Side-chain swaps in a minibinder for an Imm-5-like protein

The starting design is a 73-residue minibinder that sits with two strands, a helix and several loops against its target, an Imm-5-like domain-containing protein from Bacillota. All structures and binding outcomes here are computed predictions, and none comes from an experiment.

Target sequence: MPKIKRKTLGYSGKASTLICELQDLMETQSEATLRKWCLDFAEHKILEIFEKRCPFENRPRNALQMARNCLNGSTDLFAVKDVLMKDCDVAARELNSDPAAQAAARAIGQATSSIHILNHTLEMFFYAAAAIAFDRVGLNAEKDVYDNITDEVCADYTADLQAIAIVNDANPAKIVWKKCQQR

Starting binder sequence: MKKKYYPVIGGLYDYDEEYDEKLKEDMAEYVKENLGDVDPNDIEVEDFEEVLKKYGVNPDDVDVDIFVFEVED

Here is the predicted structure of the unmutated complex.
Amino acid sequence: MPKIKRKTLGYSGKASTLICELQDLMETQSEATLRKWCLDFAEHKILEIFEKRCPFENRPRNALQMARNCLNGSTDLFAVKDVLMKDCDVAARELNSDPAAQAAARAIGQATSSIHILNHTLEMFFYAAAAIAFDRVGLNAEKDVYDNITDEVCADYTADLQAIAIVNDANPAKIVWKKCQQR
Amino acid sequence: MKKKYYPVIGGLYDYDEEYDEKLKEDMAEYVKENLGDVDPNDIEVEDFEEVLKKYGVNPDDVDVDIFVFEVED
Repeated sequence: MPKIKRKTLGYSGKASTLICELQDLMETQSEATLRKWCLDFAEHKILEIFEKRCPFENRPRNALQMARNCLNGSTDLFAVKDVLMKDCDVAARELNSDPAAQAAARAIGQATSSIHILNHTLEMFFYAAAAIAFDRVGLNAEKDVYDNITDEVCADYTADLQAIAIVNDANPAKIVWKKCQQR
Repeated sequence: MKKKYYPVIGGLYDYDEEYDEKLKEDMAEYVKENLGDVDPNDIEVEDFEEVLKKYGVNPDDVDVDIFVFEVED
């Protein structure tokens, strides 16, 4: 099925400042805290968007459970790596006709793959913002509507991390930022 | 102030960090050289079609968004 044409969510001005502040906070926190934070946001904020649109598609919920099992130590990462890395994106490829559900599936996939690739905790934000925006206002709103929603989602994601952050964590993550993400 | 562009690509199955970094660098350079100061919200997946195909990526299989990072000159 052909992909529905959708706007790319661009970020400029205020959004760049908010993301820099989020990155500063992320650098103070352990890998375990960051992964828990990312999975919690995907499970509690994004999965409901996906499931209301795709009530019979269980792959994203299953992938989140497997990621949670890896985080709490009850499942070995390499036993479920394909589920964590691929299942949500396979589901998203089937959703060219529903950009909000498609973005939600990709956000959840970034969250589940963050068990293996820590940087995906930041990249999840982009798809989360798209999922929330497209779910609220569709594809035909004005630029400033998308910018305001993006700012709101970034602030919410940051606040969730602040809520579980450990002050002066002795083992902060050594995040490798992509060249374009370096401040 | 200057802008740096970082495409975010969802839908790559067999993740390879070096491959992903290289593709994103080429896409960021493409925006800089060919799209100029175009509003990121006006950029579409189809604008990256040639770069994606160079890497064997089908544009219909992925989502692309653009992260804009403003830095001081």

The binder's first strand lays V8 against target E123 and Y127. Its second strand pairs backbones with target Y11, rests F67 on target F126, and offers D63 and D65 to target arginines. From the binder's first helix, K24 forms a salt bridge with target E123. This is the initial working design, and every swap names a binder position.

Q: Binder G10, in the first strand, has no steady contact with the target. What does G10S do?

A: It ranks about the same and is not kept. The serine hydrogen-bonds to target D89, but that link alone appears to add little.

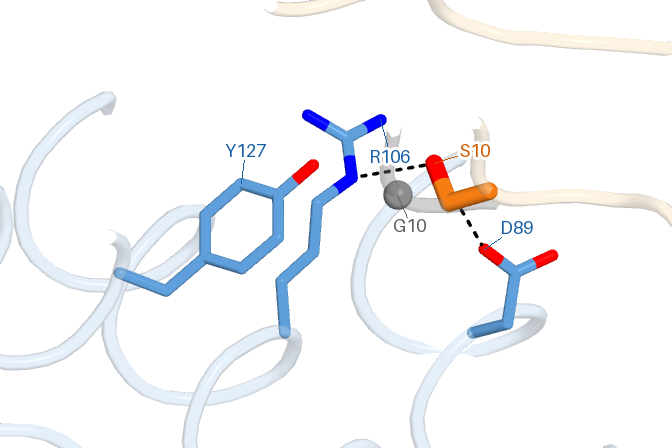
G10S near target D89, R106 and Y127, with the old side chain gray, the new one orange and target residues blue. The close-ups each come from a single predicted structure, whose polar contacts are dashed; the description keeps to bonds found in a majority of the models.

Q: Binder I66, in the second strand, only grazes target T8. How does I66Q fare?

A: It ranks far worse, so isoleucine stays. The variant cannot be placed reliably on the target, leaving no contacts to interpret. Possibly a hydrophobic side chain is needed here to hold the strand within the binder's own fold.

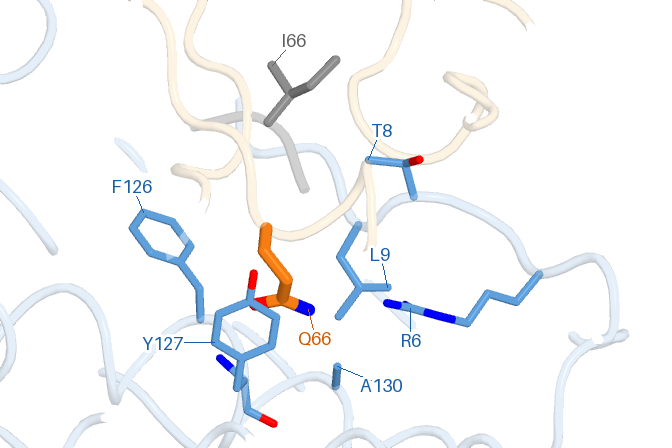
I66Q with target T8, L9, F126 and Y127.

Q: Binder N41, in a loop, brushes target K7, T8 and L9. What comes of N41D?

A: The rank is essentially unchanged, and the swap is dropped. Aspartate hydrogen-bonds to target T8, perhaps gaining little over the bonds it could make with water.

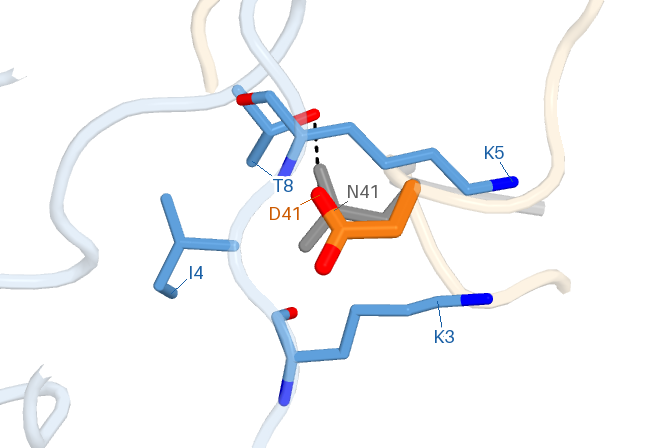
N41D beside target K3, I4, K5 and T8.

Q: Binder G10 still lacks a steady partner. What if it takes a large ring, as in G10Y?

A: This trial ranks level with the working design, so glycine remains. Tyrosine packs against target D89, R106, Q110 and Y127, and hydrogen-bonds to Q110 and the R106 backbone. Binder V68 loses its backbone bond to target Y11, which may offset the gains.

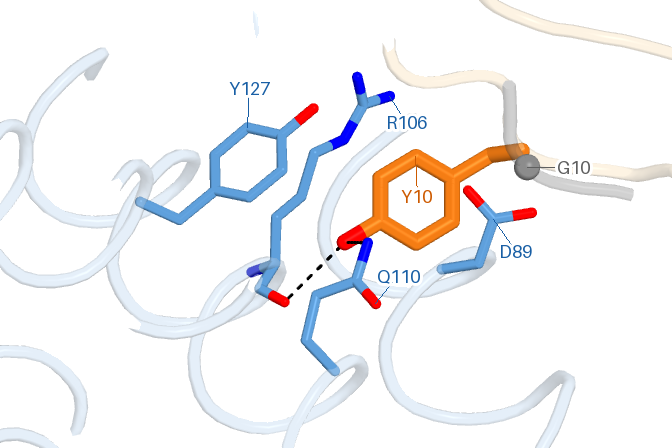
G10Y among target D89, R106, Q110 and Y127.

Q: Binder Y6, in the first strand, lies against target C180 and Q181. How does Y6L compare?

A: It ranks about the same and is set aside. Leucine meets target F126 as the binder shifts, while contacts with target K178, K179 and Q182 disappear. This looks like an even trade.

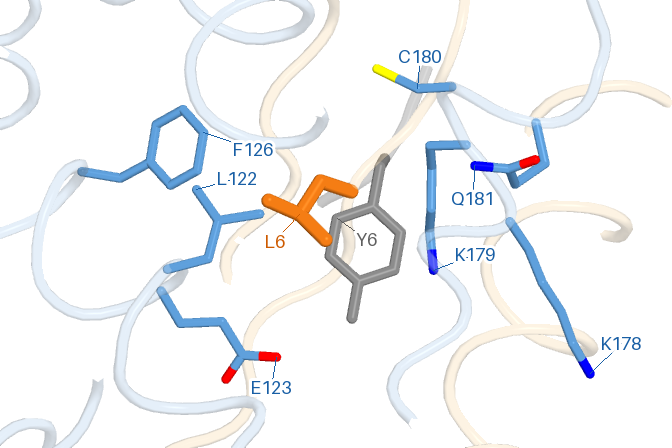
Y6L with target E123, F126, C180 and Q181.

Q: Binder E46, in the second helix, makes no lasting contact with the target. What happens with E46M?

A: The variant ranks far worse and is discarded. No dependable binding arrangement emerges, so contacts cannot explain the fall. Replacing a charge with a greasy side chain might disturb the binder's fold.

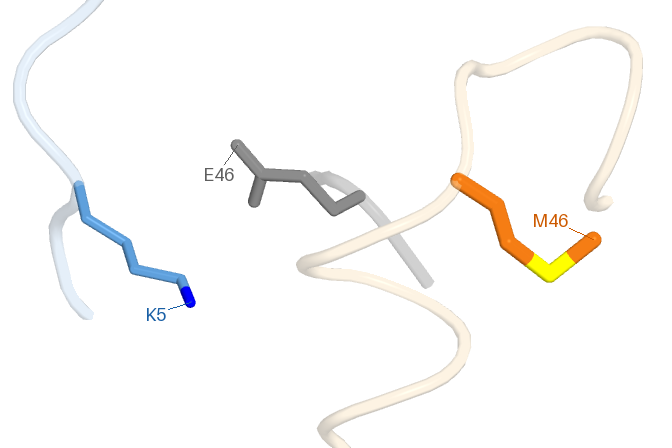
E46M near target K5.

Q: Binder K4, in the first strand, hydrogen-bonds to the backbone of target Q182. Does K4R change anything?

A: The rank holds steady, and lysine stays. Arginine keeps both the positive charge and the same backbone bond, which probably explains the tie.

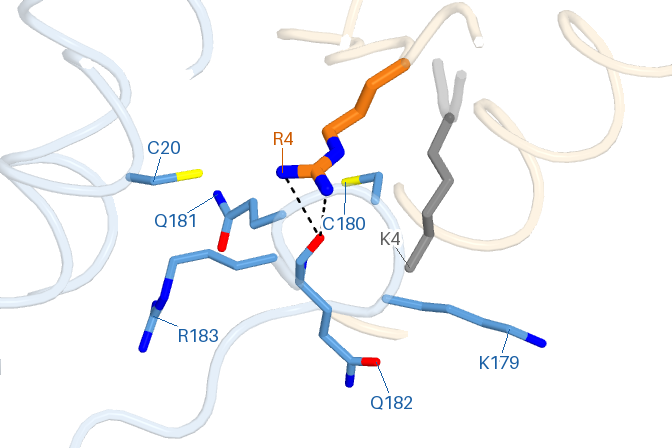
K4R alongside target C180, Q181 and Q182.

Q: Binder G10 has no side chain to offer the target. How does G10H do?

A: It ranks far better and becomes the working design. Histidine hydrogen-bonds to target D89 and Y127 and packs against both, as well as R106. The binder also shifts, bringing its Y6 onto target E123 and easing a like-charge approach between its D20 and that glutamate.

Serine bonds to D89 without filling the space, and tyrosine fills the space without bonding to D89. Histidine likely suits this polar site because it does both, though the shift may contribute.

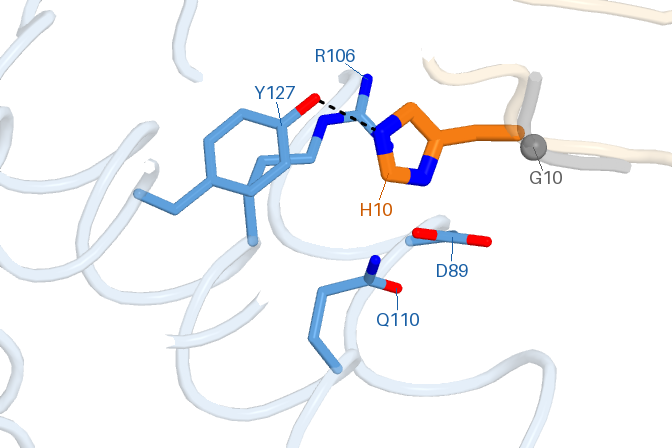
G10H among target D89, R106, Q110 and Y127.

Q: Binder K4 now rests on target C180 while bonding to the Q182 backbone. What follows from reversing its charge with K4E?

A: The design ranks better, and the swap is carried forward. Glutamate forms a salt bridge with target K178. The binder's first helix gains packing against target V176 and W177, while its Y6 leaves target C180 and Q181. An acid plausibly suits this lysine-rich stretch more than lysine or arginine does.

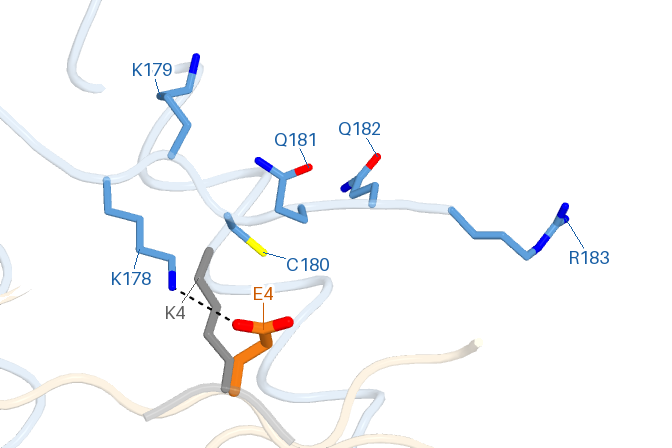
K4E beside target K178, K179, C180 and Q182.

Q: Binder D61, in a loop, is only just in touch with target R93. What is the effect of D61S?

A: There is no real change in rank, and aspartate stays. Serine is just as marginal against R93, suggesting that this position contributes little.

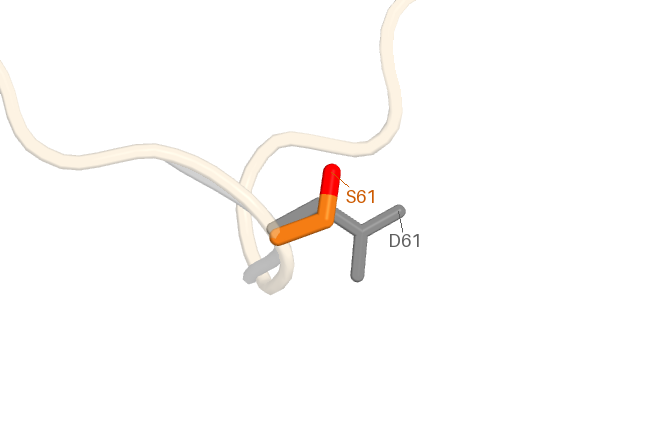
D61S, with no target residue close enough to be drawn.

Q: Binder V71, in the second strand, skims target S16 and Q181. Where does V71I land?

A: It ranks alongside the working design and is not adopted. Isoleucine reaches target Q182, but a little packing at the edge of the interface seems to count for little.

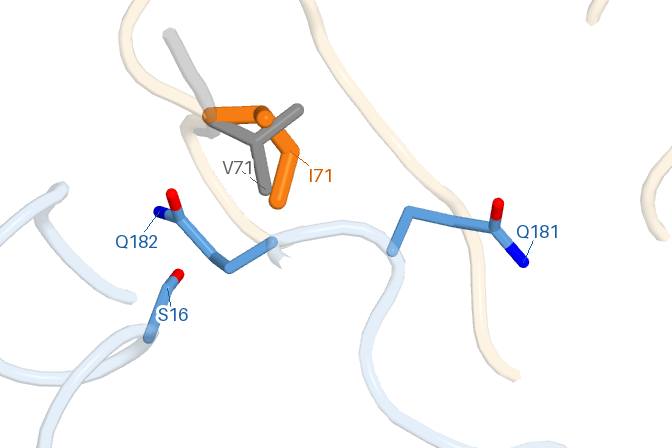
V71I near target S16, Q181 and Q182.

Q: In the second strand, binder I66 bonds through its backbone to target T8, and binder F67 contacts target T8, Y11, F126 and Y127. What does I66L+F67I do?

A: The pair ranks better, and both swaps join the working design. L66 keeps the backbone bond, and I67 packs against target T8, Y11 and F126. Binder Y13 gives up a hydrogen bond to target D89 for bonds to K81 and D82, and binder H10 loses one to target R106.

Unlike glutamine, leucine keeps position 66 hydrophobic, and the reshaped strand may seat more comfortably. Neither swap is tested alone, so neither can take the credit.

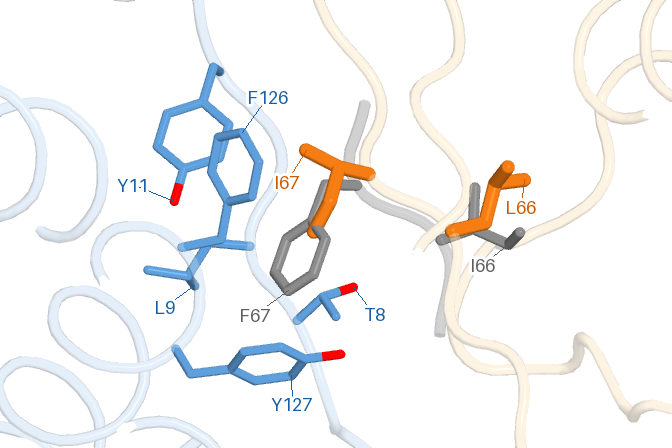
I66L+F67I with target T8, L9, Y11, F126 and Y127.

Q: Binder V68, next along the strand, pairs its backbone with that of target Y11. How does V68S turn out?

A: It ranks about the same, so valine remains. Serine makes the same bond, as might be expected of a contact that uses only main-chain atoms.

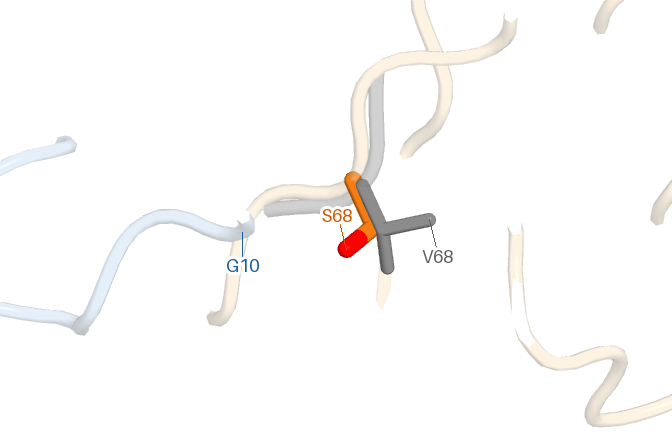
V68S beside target G10.

Q: Binder E21, in the first helix, hydrogen-bonds to target N119 and leans on target V176. What about E21M?

A: The two rank alike, and glutamate is retained. Methionine lies along target V176, W177 and K178 but gives up the hydrogen bond, and binder Y13 loses contacts with target K81 and D82. The gains and losses seem to cancel.

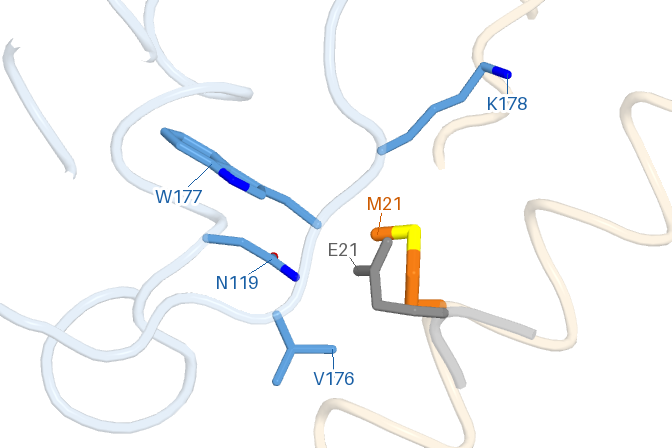
E21M with target N119, V176, W177 and K178.

Q: Binder D63, in the second strand, forms salt bridges with target R93 and R106. What does D63R bring?

A: It ranks worse and is rejected. The arginine packs against target R106 but puts positive charge beside positive charge, and binder H10 loses its bond to target D89. Exchanging attraction for repulsion is the likely cost.

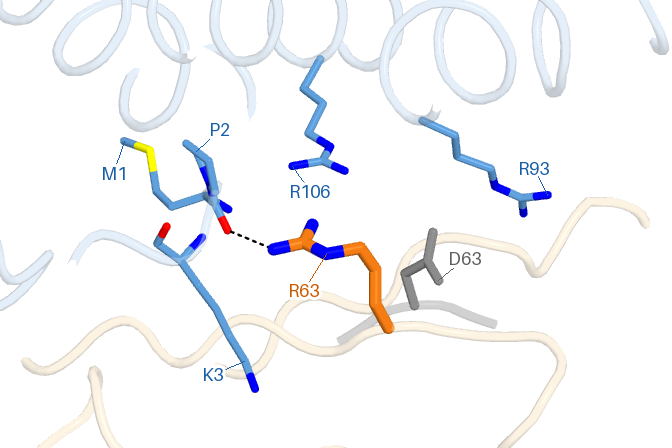
D63R near target K3, R93 and R106.

Q: Binder N41 now lies against target R6 and bonds to the backbone of target K7 and T8. How does N41D fare in this setting?

A: Again the rank hardly moves, and asparagine stays. Aspartate keeps the R6 contact and gains a salt bridge with target K3, apparently just making up for the lost backbone bonds.

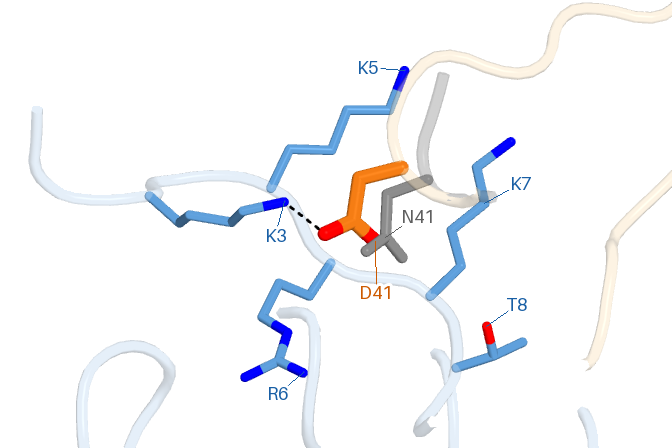
N41D with target K3, R6, K7 and T8.

Q: Binder D63 bridges target R93 and R106, while binder V68 pairs with the backbone of target Y11. What is the result of D63Y+V68M?

A: This variant ranks worse, and neither swap is kept. Tyrosine hydrogen-bonds to target K7 and R106 but cannot form salt bridges, methionine preserves the backbone pairing, and binder H10 loses hold of target D89. Given D63R, the missing acid is the likelier cause, although this trial does not separate the swaps.

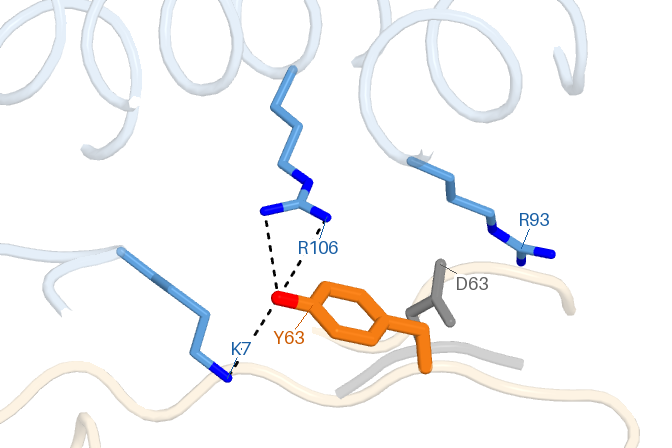
D63Y beside target K7, R93 and R106.

Q: Binder Y13, in a loop, covers target K81, D82, M85 and K86, with a hydrogen bond to D82 and another from its backbone to K81. What happens when Y13F removes its hydroxyl?

A: It ranks much the same, and tyrosine remains. Phenylalanine keeps the packing and the backbone bond, so the ring appears to matter more than the link to D82.

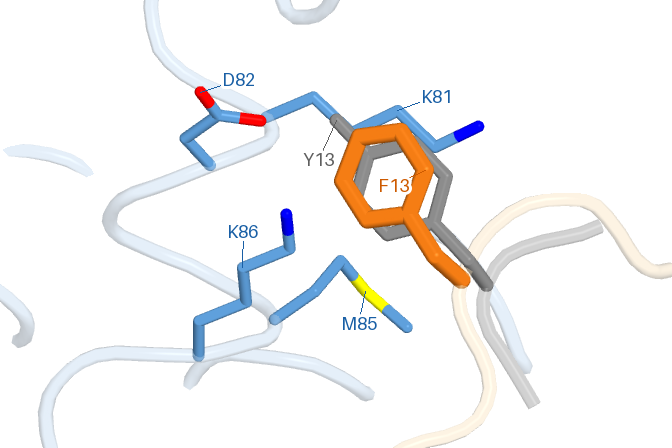
Y13F against target K81, D82, M85 and K86.

The best design overall carries K4E+G10H+I66L+F67I. It ranks far better than the start, and its interface is predicted with confidence.

Final binder sequence: MKKEYYPVIHGLYDYDEEYDEKLKEDMAEYVKENLGDVDPNDIEVEDFEEVLKKYGVNPDDVDVDLIVFEVED

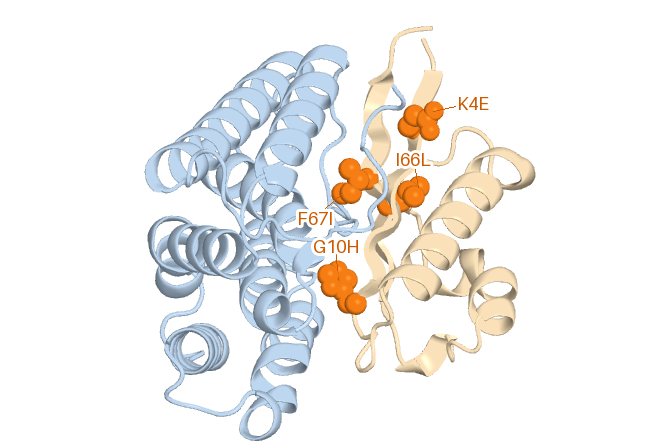
The whole final complex, with the target pale blue, the binder pale orange and the side chains that differ from the start as orange spheres.

The predictions favor histidine at binder position 10, where it can both pack and hydrogen-bond between target D89 and Y127. They favor an acid at position 63, facing target R93 and R106, and another at position 4, although its salt bridge to target K178 is not among the final model's contacts. Hydrophobic residues suit positions 66 and 67, with leucine and isoleucine the best pair tried.

Around these, the modelled interface rests on backbone bonds from binder positions 66, 68 and 70 to the target loop from T8 to G13. Binder Y6, V8, I67 and F69 cover the region around target F126 and Y127, binder K24 pairs with target E123, and an aromatic ring at position 13 lies on the target helix around M85.

The predictions argue against removing the acid at 63, placing a polar glutamine at 66, or putting methionine at 46, even though that position has no steady target contact. Extra packing at positions 21 and 71 brings no computed gain, so matching the target's local charge and shape appears to matter more than simply touching more of it.